# Mutating a minibinder against a protein-glutamate methylesterase

The target is a protein-glutamate methylesterase from an Acidobacteriota bacterium, or possibly one domain of it.

Target sequence: MRSTNADDPSRKPARDVKNGKRKLKRVPGRAATRYYDVVAIGASAGGLNALTELLRPISGDFPAILVVQHLDPTHESHMAELLSRRTRIHVKQAEHGEAILPGSVYIAPPDEHLLVGPGTVQLAHSQLVHFSRPSIDLMFESVAGMYGSRSIGVILSGSNRDGSVGIRTIKEAGGTTIAQEPATAHFATMPQAAISTGCVDFVVPIGEIGNLLRDLCAGKRQRHE

Starting minibinder: MSEEEWRFVAEVFVLAYELKQMLRDLRESGGDEEVIRMLEEIIRKLEEFLERAKREMEEEMRR

Structure prediction before any mutation:
């Protein structure tokens, strides 16, 4: 709880669900007023297809991306390989202690929570609960605490509410929050739960999220402090 | 810090998070006030440790 103001910005983005809305605002030629070091993405059921769509326009010099995809026993051991074949950005399974570098996507391994330290991946295995899945909320909490306003949190297709607590934490830390438009999600429960917190800045169809991320991240890195 | 020490810090982070979930559930179900206070104190101590560890990490990165 970094901020005690639970009154988030009252400008609810009514425009994120309006039909006939124009393309998301691109930042044409203006110097960006903020920049991001990390994009954290949570997904569950339907996540491989959603991630593939999201990553399609993303390549090269882009902030580091961290991904928790809830386990699916039929696909989980090859998620990084599958995404790597479908995208133009470097995708790997995260390893404990490695540097978090721009231009790379780090996928949470099975049975480990994906967390961050200063510039590094940290992995943890919970012992308290009979649970074998990485937690989206835990990743978001860790990212919010370490990166604050330099973070983006994204919630995609999924059939549970993991990520809803964490998305609020990212928002309260000054980060930017995005949810997949529920109508475009194979499983709308997860993005709808995130939207219901009132803490999501952008509600965007899956085919447009990658371009939104490129637009948001087109700014230069700030060097204050 | 060594790699093993940073893994321990990550495990404490998960523990604190899970205890906060239990605390929330206990409050919502109208749980025992004494148990609630005990959990709050435990969580506070874990968060103090995590904050010190975060500061140590940040100081190492400045070098």

All structures here are models, and all effects on binding are predicted from them rather than measured.

## E11D+F13Y

The first mutant shortens Glu11 to aspartate and adds a hydroxyl to Phe13, both in the binder's first helix. The starting design has no reliable placement on the target, so neither residue has known contacts. The pair gives a predicted loss. This mutant cannot be placed either, leaving no structural explanation.

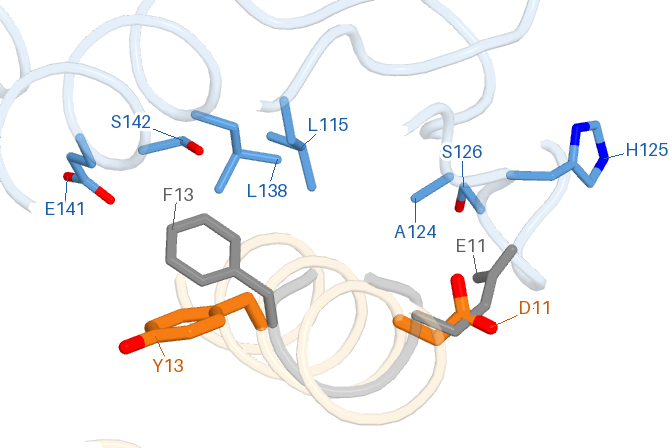
E11D+F13Y near target Leu115, Ala124, His125 and Leu138, with old side chains in gray, new ones in orange and target residues in blue. These views use one predicted model apiece and draw its polar contacts as dashes; a bond that most other predictions lack is treated as absent in the text.

## A10L

Ala10, another first-helix residue with no assignable partners, becomes a bulkier leucine. Predicted affinity decreases relative to the starting design. The binding mode remains uncertain, so contacts cannot tell us why.

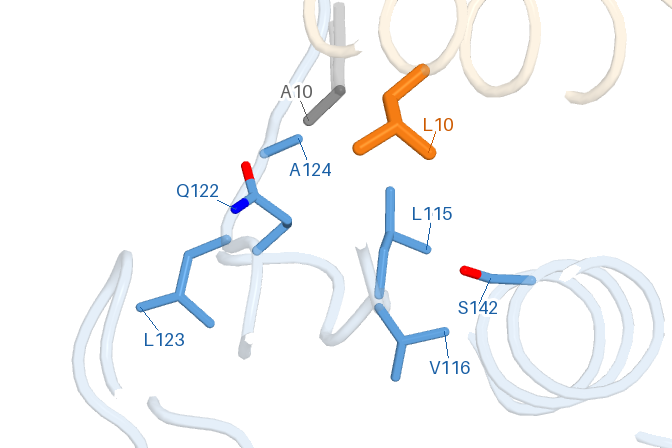
A10L, shown with target Leu115, Val116, Gln122 and Ala124.

## R7L

This mutation trades the positive charge of Arg7, in the first helix, for a hydrophobic branch. What the arginine touches in the starting design is unclear. The mutant is predicted to bind more weakly, again with no dependable structure to interpret, and the starting design remains the running best.

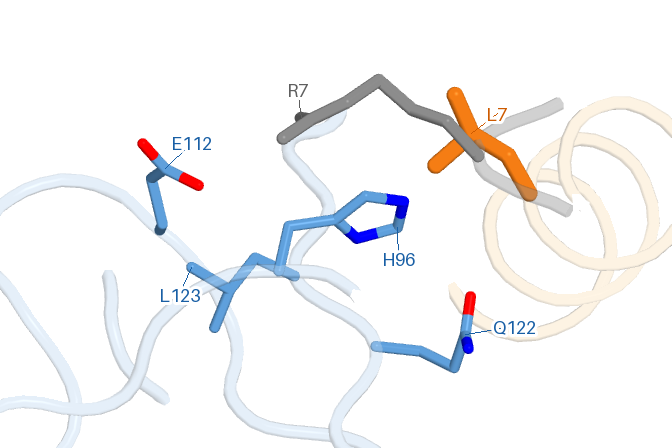
R7L beside target His96, Glu112, Gln122 and Leu123.

## W6I

Next door, Trp6, whose contacts are equally uncertain, becomes isoleucine. The result is a predicted gain, and W6I is carried forward.

The binder now settles into a defined position, with Ile6 resting against target His96 and Gln122. A compact hydrophobic side chain may fit between these residues more easily than the broad indole ring, letting the rest of the helix lie against the target.

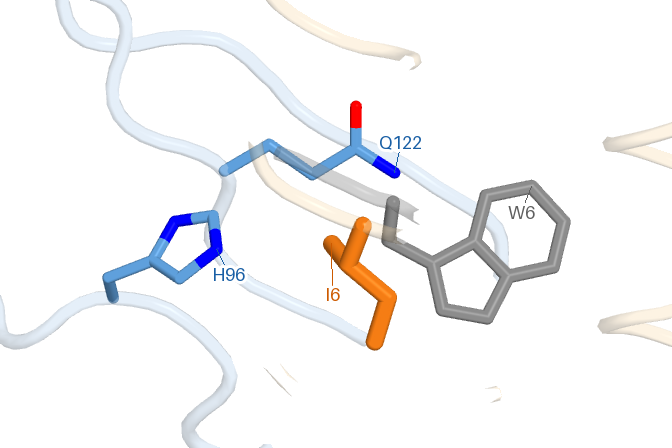
W6I with target His96 and Gln122.

## L15K

Leu15 sits in the first helix and makes no consistent contact with the target. Replacing it with lysine is predicted to boost binding, so L15K joins W6I in the running best.

Lys15 has no regular partner on the target either, and the contacts do not explain the gain. One possibility is that a charged side chain suits a position outside the interface better than a greasy one.

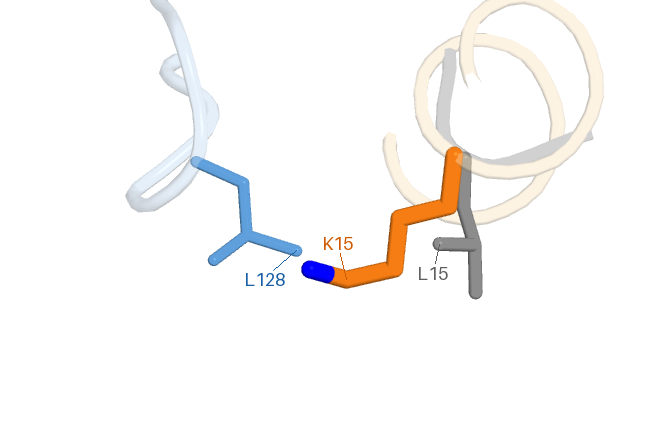
L15K, with target Leu128 also drawn.

## E11F+V14E

In the running best, Glu11 lies against target Ala124 and hydrogen-bonds to the backbone of target His125, while Val14 touches target Ser126 and Leu138. This mutant makes the first aromatic and the second acidic. Predicted affinity decreases sharply.

The binder no longer has a well-defined position. Phenylalanine cannot make the glutamate's hydrogen bond, and a charge next to target Leu138 is probably costly to bury. Either change, or both, could be responsible.

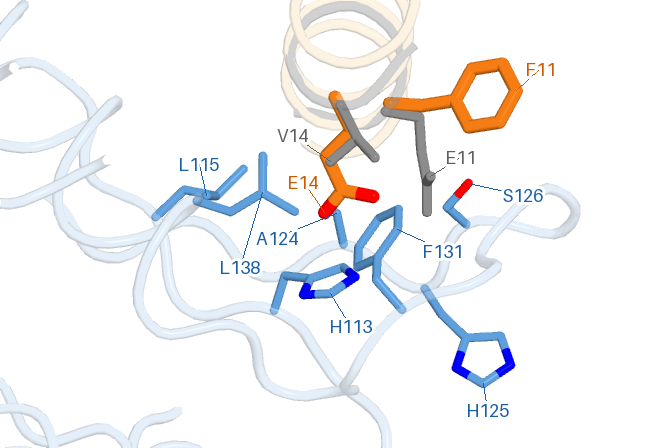
E11F+V14E overlaid on the earlier design's pose, with target Ala124, His125, Ser126 and Leu138.

## F13Y

The binder's Phe13 nestles among target Leu115, Leu138, Glu141 and Ser142, where a strand meets a helix. Changing it to tyrosine, this time alone, brings a large predicted loss.

One added hydroxyl is enough to make the binding mode uncertain. The likely reading is that the site has no room at the ring's tip, or offers no hydrogen bond to repay the burial of a polar group.

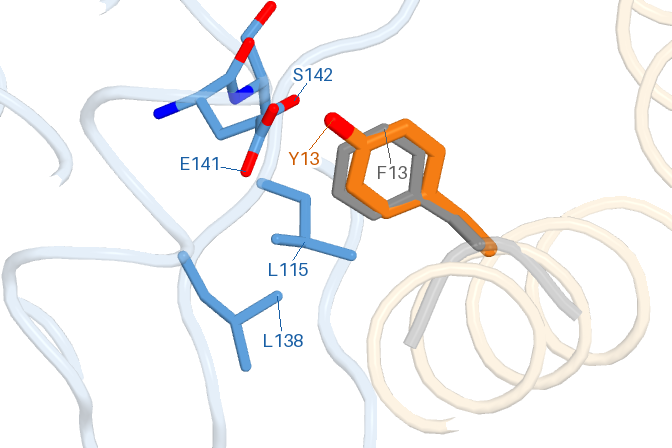
F13Y among target Leu115, Leu138, Glu141 and Ser142.

## E11S

Serine replaces Glu11, the binder residue that reaches target Ala124 and the His125 backbone. This mutant is predicted to bind more weakly and is set aside.

Ser11 only grazes target Ala124. Elsewhere, binder Glu18 gains a hydrogen bond to target Ser126, but binder Arg7 loses its salt bridge to target Glu112 and its hydrogen bonds with target His96 and Leu123. The long glutamate seems to help hold the helix where Arg7, one turn away, can engage.

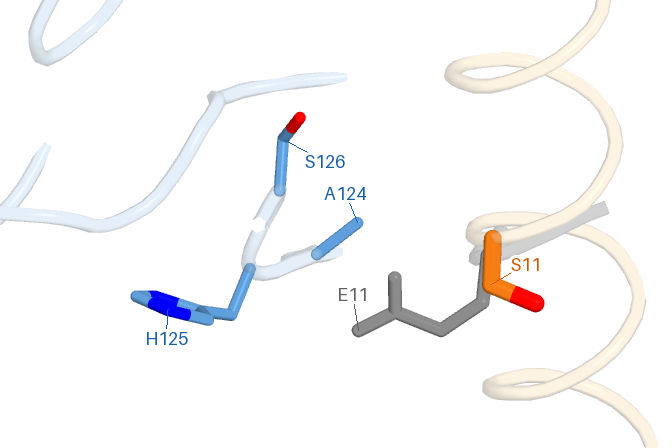
E11S next to target Ala124, His125 and Ser126.

## Y17K+E18V

Farther along the first helix, Tyr17 leans on target Leu138 and Glu141, and Glu18 touches target Leu128. They become lysine and valine, respectively. Together they are predicted to diminish binding greatly.

No trustworthy complex emerges, although lysine might have seemed a natural partner for target Glu141. Valine is a poorer helix former with less reach than glutamate, and lysine may fit badly beside target Leu138, but the two effects cannot be separated.

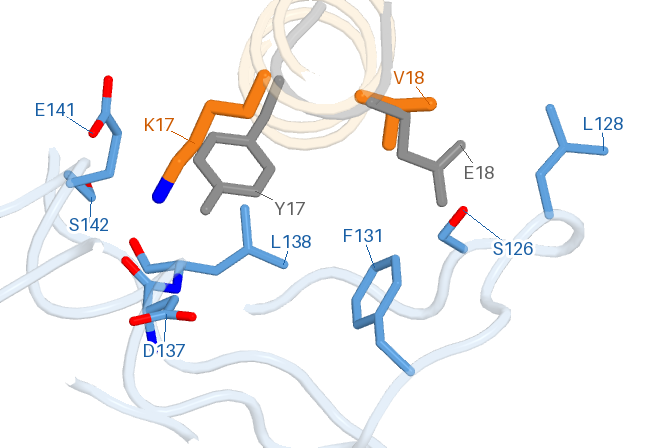
Y17K+E18V superimposed on the earlier design's pose, near target Leu128, Phe131, Leu138 and Glu141.

## R7M

Binder Arg7 forms a salt bridge with target Glu112 and a hydrogen bond to the target's Leu123 backbone. It also meets target His96 through packing and a backbone hydrogen bond. With methionine in its place, the design is predicted to bind much more weakly.

The binder's placement becomes unreliable. Methionine is long and flexible too, which suggests that arginine's charged, hydrogen-bonding tip is what matters here.

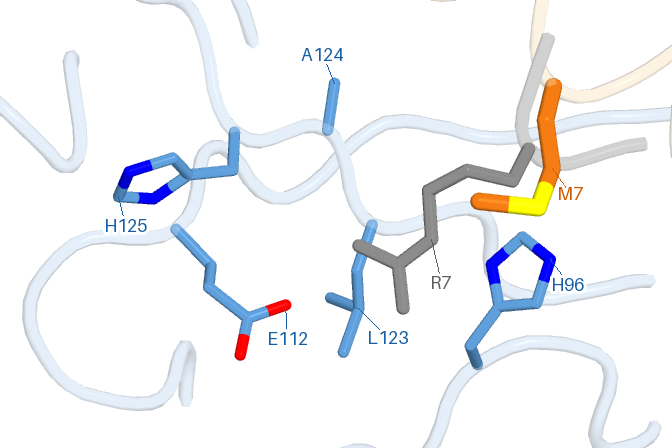
R7M alongside target His96, Glu112 and Leu123.

## Y17Q+K45E

Binder Tyr17, which contacts target Leu138 and Glu141, becomes glutamine. Lys45, a second-helix residue with no lasting target contact, becomes glutamate. Predicted affinity increases substantially, and both mutations enter the running best.

Gln17 keeps the tyrosine's partners and adds target Phe131. Binder Val14 picks up target Leu115 and Ala124, and binder Glu18 gains a hydrogen bond to the backbone of target Val129. A slimmer, neutral residue at position 17 may let the helix sit closer without introducing a charge as lysine does. However, K45E could contribute through overall charge or helix stability, and neither mutation is tested alone.

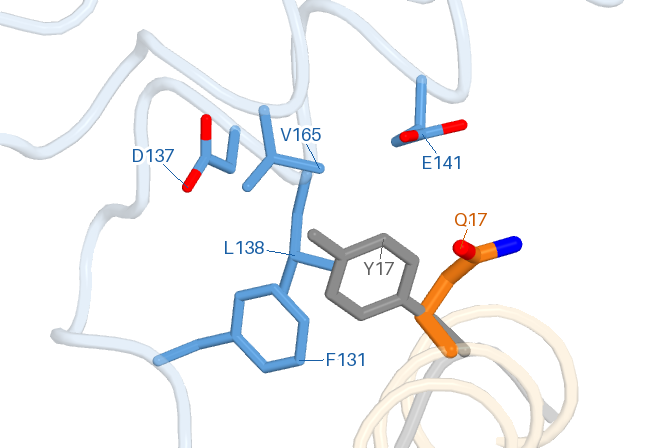
Y17Q with target Phe131, Asp137, Leu138, Glu141 and Val165.

## E11D

In the updated running best, Glu11 touches target Ala124 and hydrogen-bonds to the target's His125 and Ser126 backbones, as well as the Ser126 side chain. Aspartate keeps the charge but is one carbon shorter. The outcome is a large predicted loss.

Asp11 retains only a hydrogen bond to target Ser126. Negative charge alone appears insufficient: the carboxylate probably has to reach the backbone of this loop.

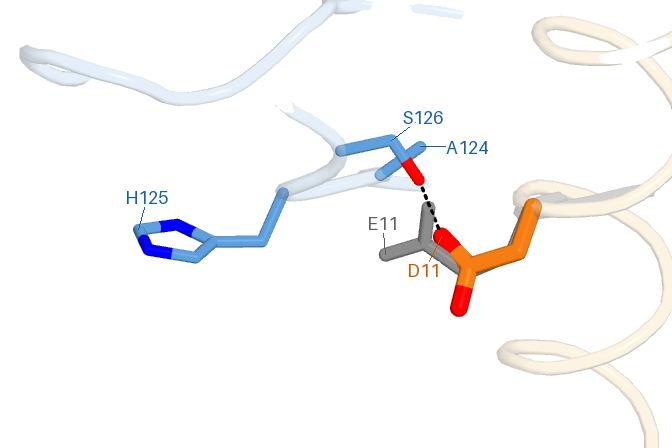
E11D beside target Ala124, His125 and Ser126.

## E11R

Arginine offers length with the opposite charge, replacing Glu11 where it meets the target's Ala124 to Ser126 stretch. The mutant is predicted to bind far more weakly.

It has no settled position on the target. Backbone NH groups in a loop can cradle a carboxylate, whereas arginine is itself a hydrogen-bond donor. A need for both reach and an acceptor would fit every substitution tried at position 11.

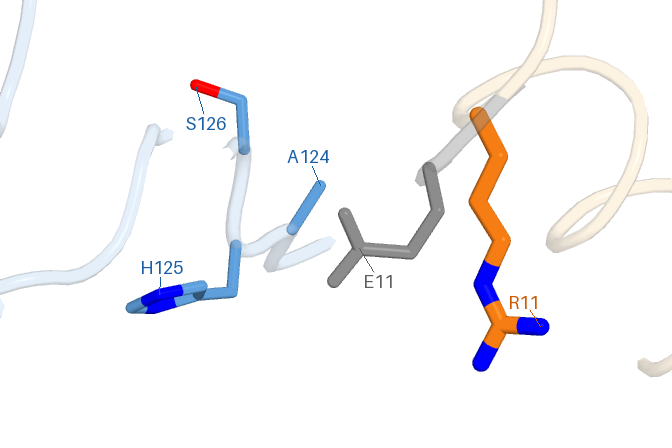
E11R, drawn with target Ala124, His125 and Ser126.

## R7L on the running best

Leucine is tried again at position 7, now in a design where Arg7 engages target His96, Glu112 and Leu123. Predicted affinity decreases steeply, and the arginine stays.

As with methionine, the binder cannot be placed with confidence. Both results suggest that hydrophobic bulk cannot stand in for the salt bridge and side-chain hydrogen bonding.

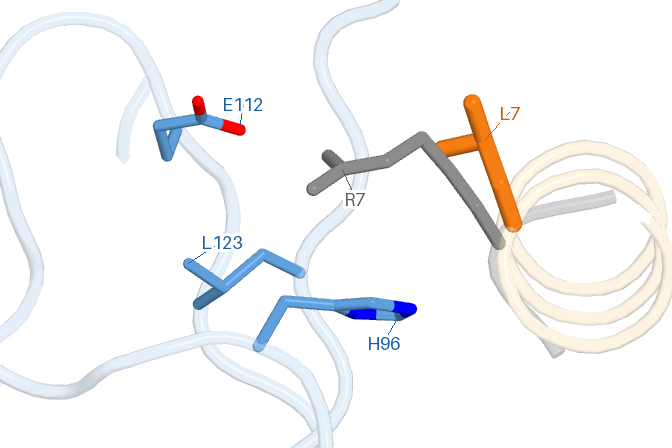
R7L laid over the earlier design's pose, with target His96, Glu112 and Leu123.

## M57Q

Met57, in the binder's second helix, rests on target Pro118. Swapping it for glutamine leaves predicted affinity about the same, and the running best keeps methionine.

Gln57 still touches target Pro118 and adds a hydrogen bond to target Gln122. That bond may merely offset the cost of taking two polar groups away from water.

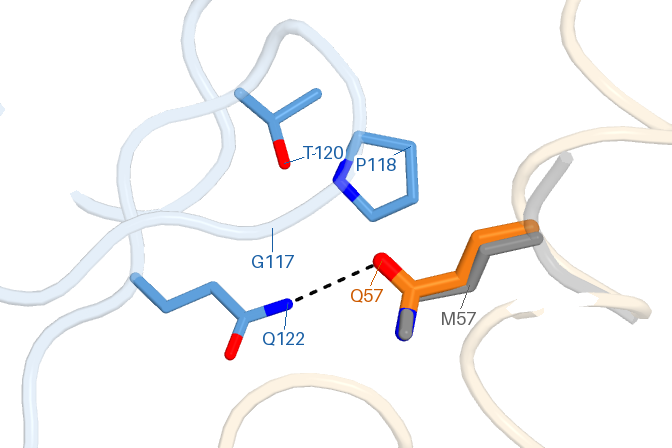
M57Q near target Gly117, Pro118, Thr120 and Gln122.

## The final design

The best design overall carries W6I+L15K+Y17Q+K45E. It is predicted to bind far more tightly than the starting design, and its interface is modelled with confidence.

Final sequence: MSEEEIRFVAEVFVKAQELKQMLRDLRESGGDEEVIRMLEEIIRELEEFLERAKREMEEEMRR

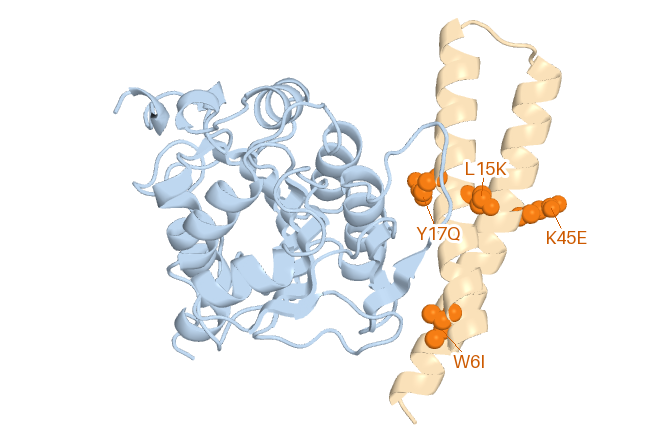
The final complex, with the target in pale blue, the binder in pale orange and side chains that differ from the start as orange spheres.

## What this target wants from a binder

The predictions favor a helix that combines polar anchors with snug hydrophobic packing. The anchors are arginine at position 7, pairing with target Glu112 and the Leu123 backbone, and glutamate at position 11, reaching the loop at target His125 and Ser126. Beside them, binder Phe13 and Val14 cover the patch around target Leu115, while a compact isoleucine at position 6 meets target His96 and Gln122.

Farther along, the favored design has glutamine at position 17, a preference seen only together with K45E. Its Glu18 hydrogen-bonds to target Val129 and His130, and binder Gln21, Met22 and Asp25 also gather around that histidine, though these three are untested. The second helix adds packing against target Pro118 and Met146, with either methionine or glutamine acceptable at position 57. Away from the contacts, lysine is preferred to leucine at position 15.

The predictions disfavor hydrophobic replacements for Arg7, shorter or positively charged residues at position 11, and a hydroxyl on Phe13. They also count against E11F+V14E and Y17K+E18V as pairs, and against leucine at position 10, at least in the starting design.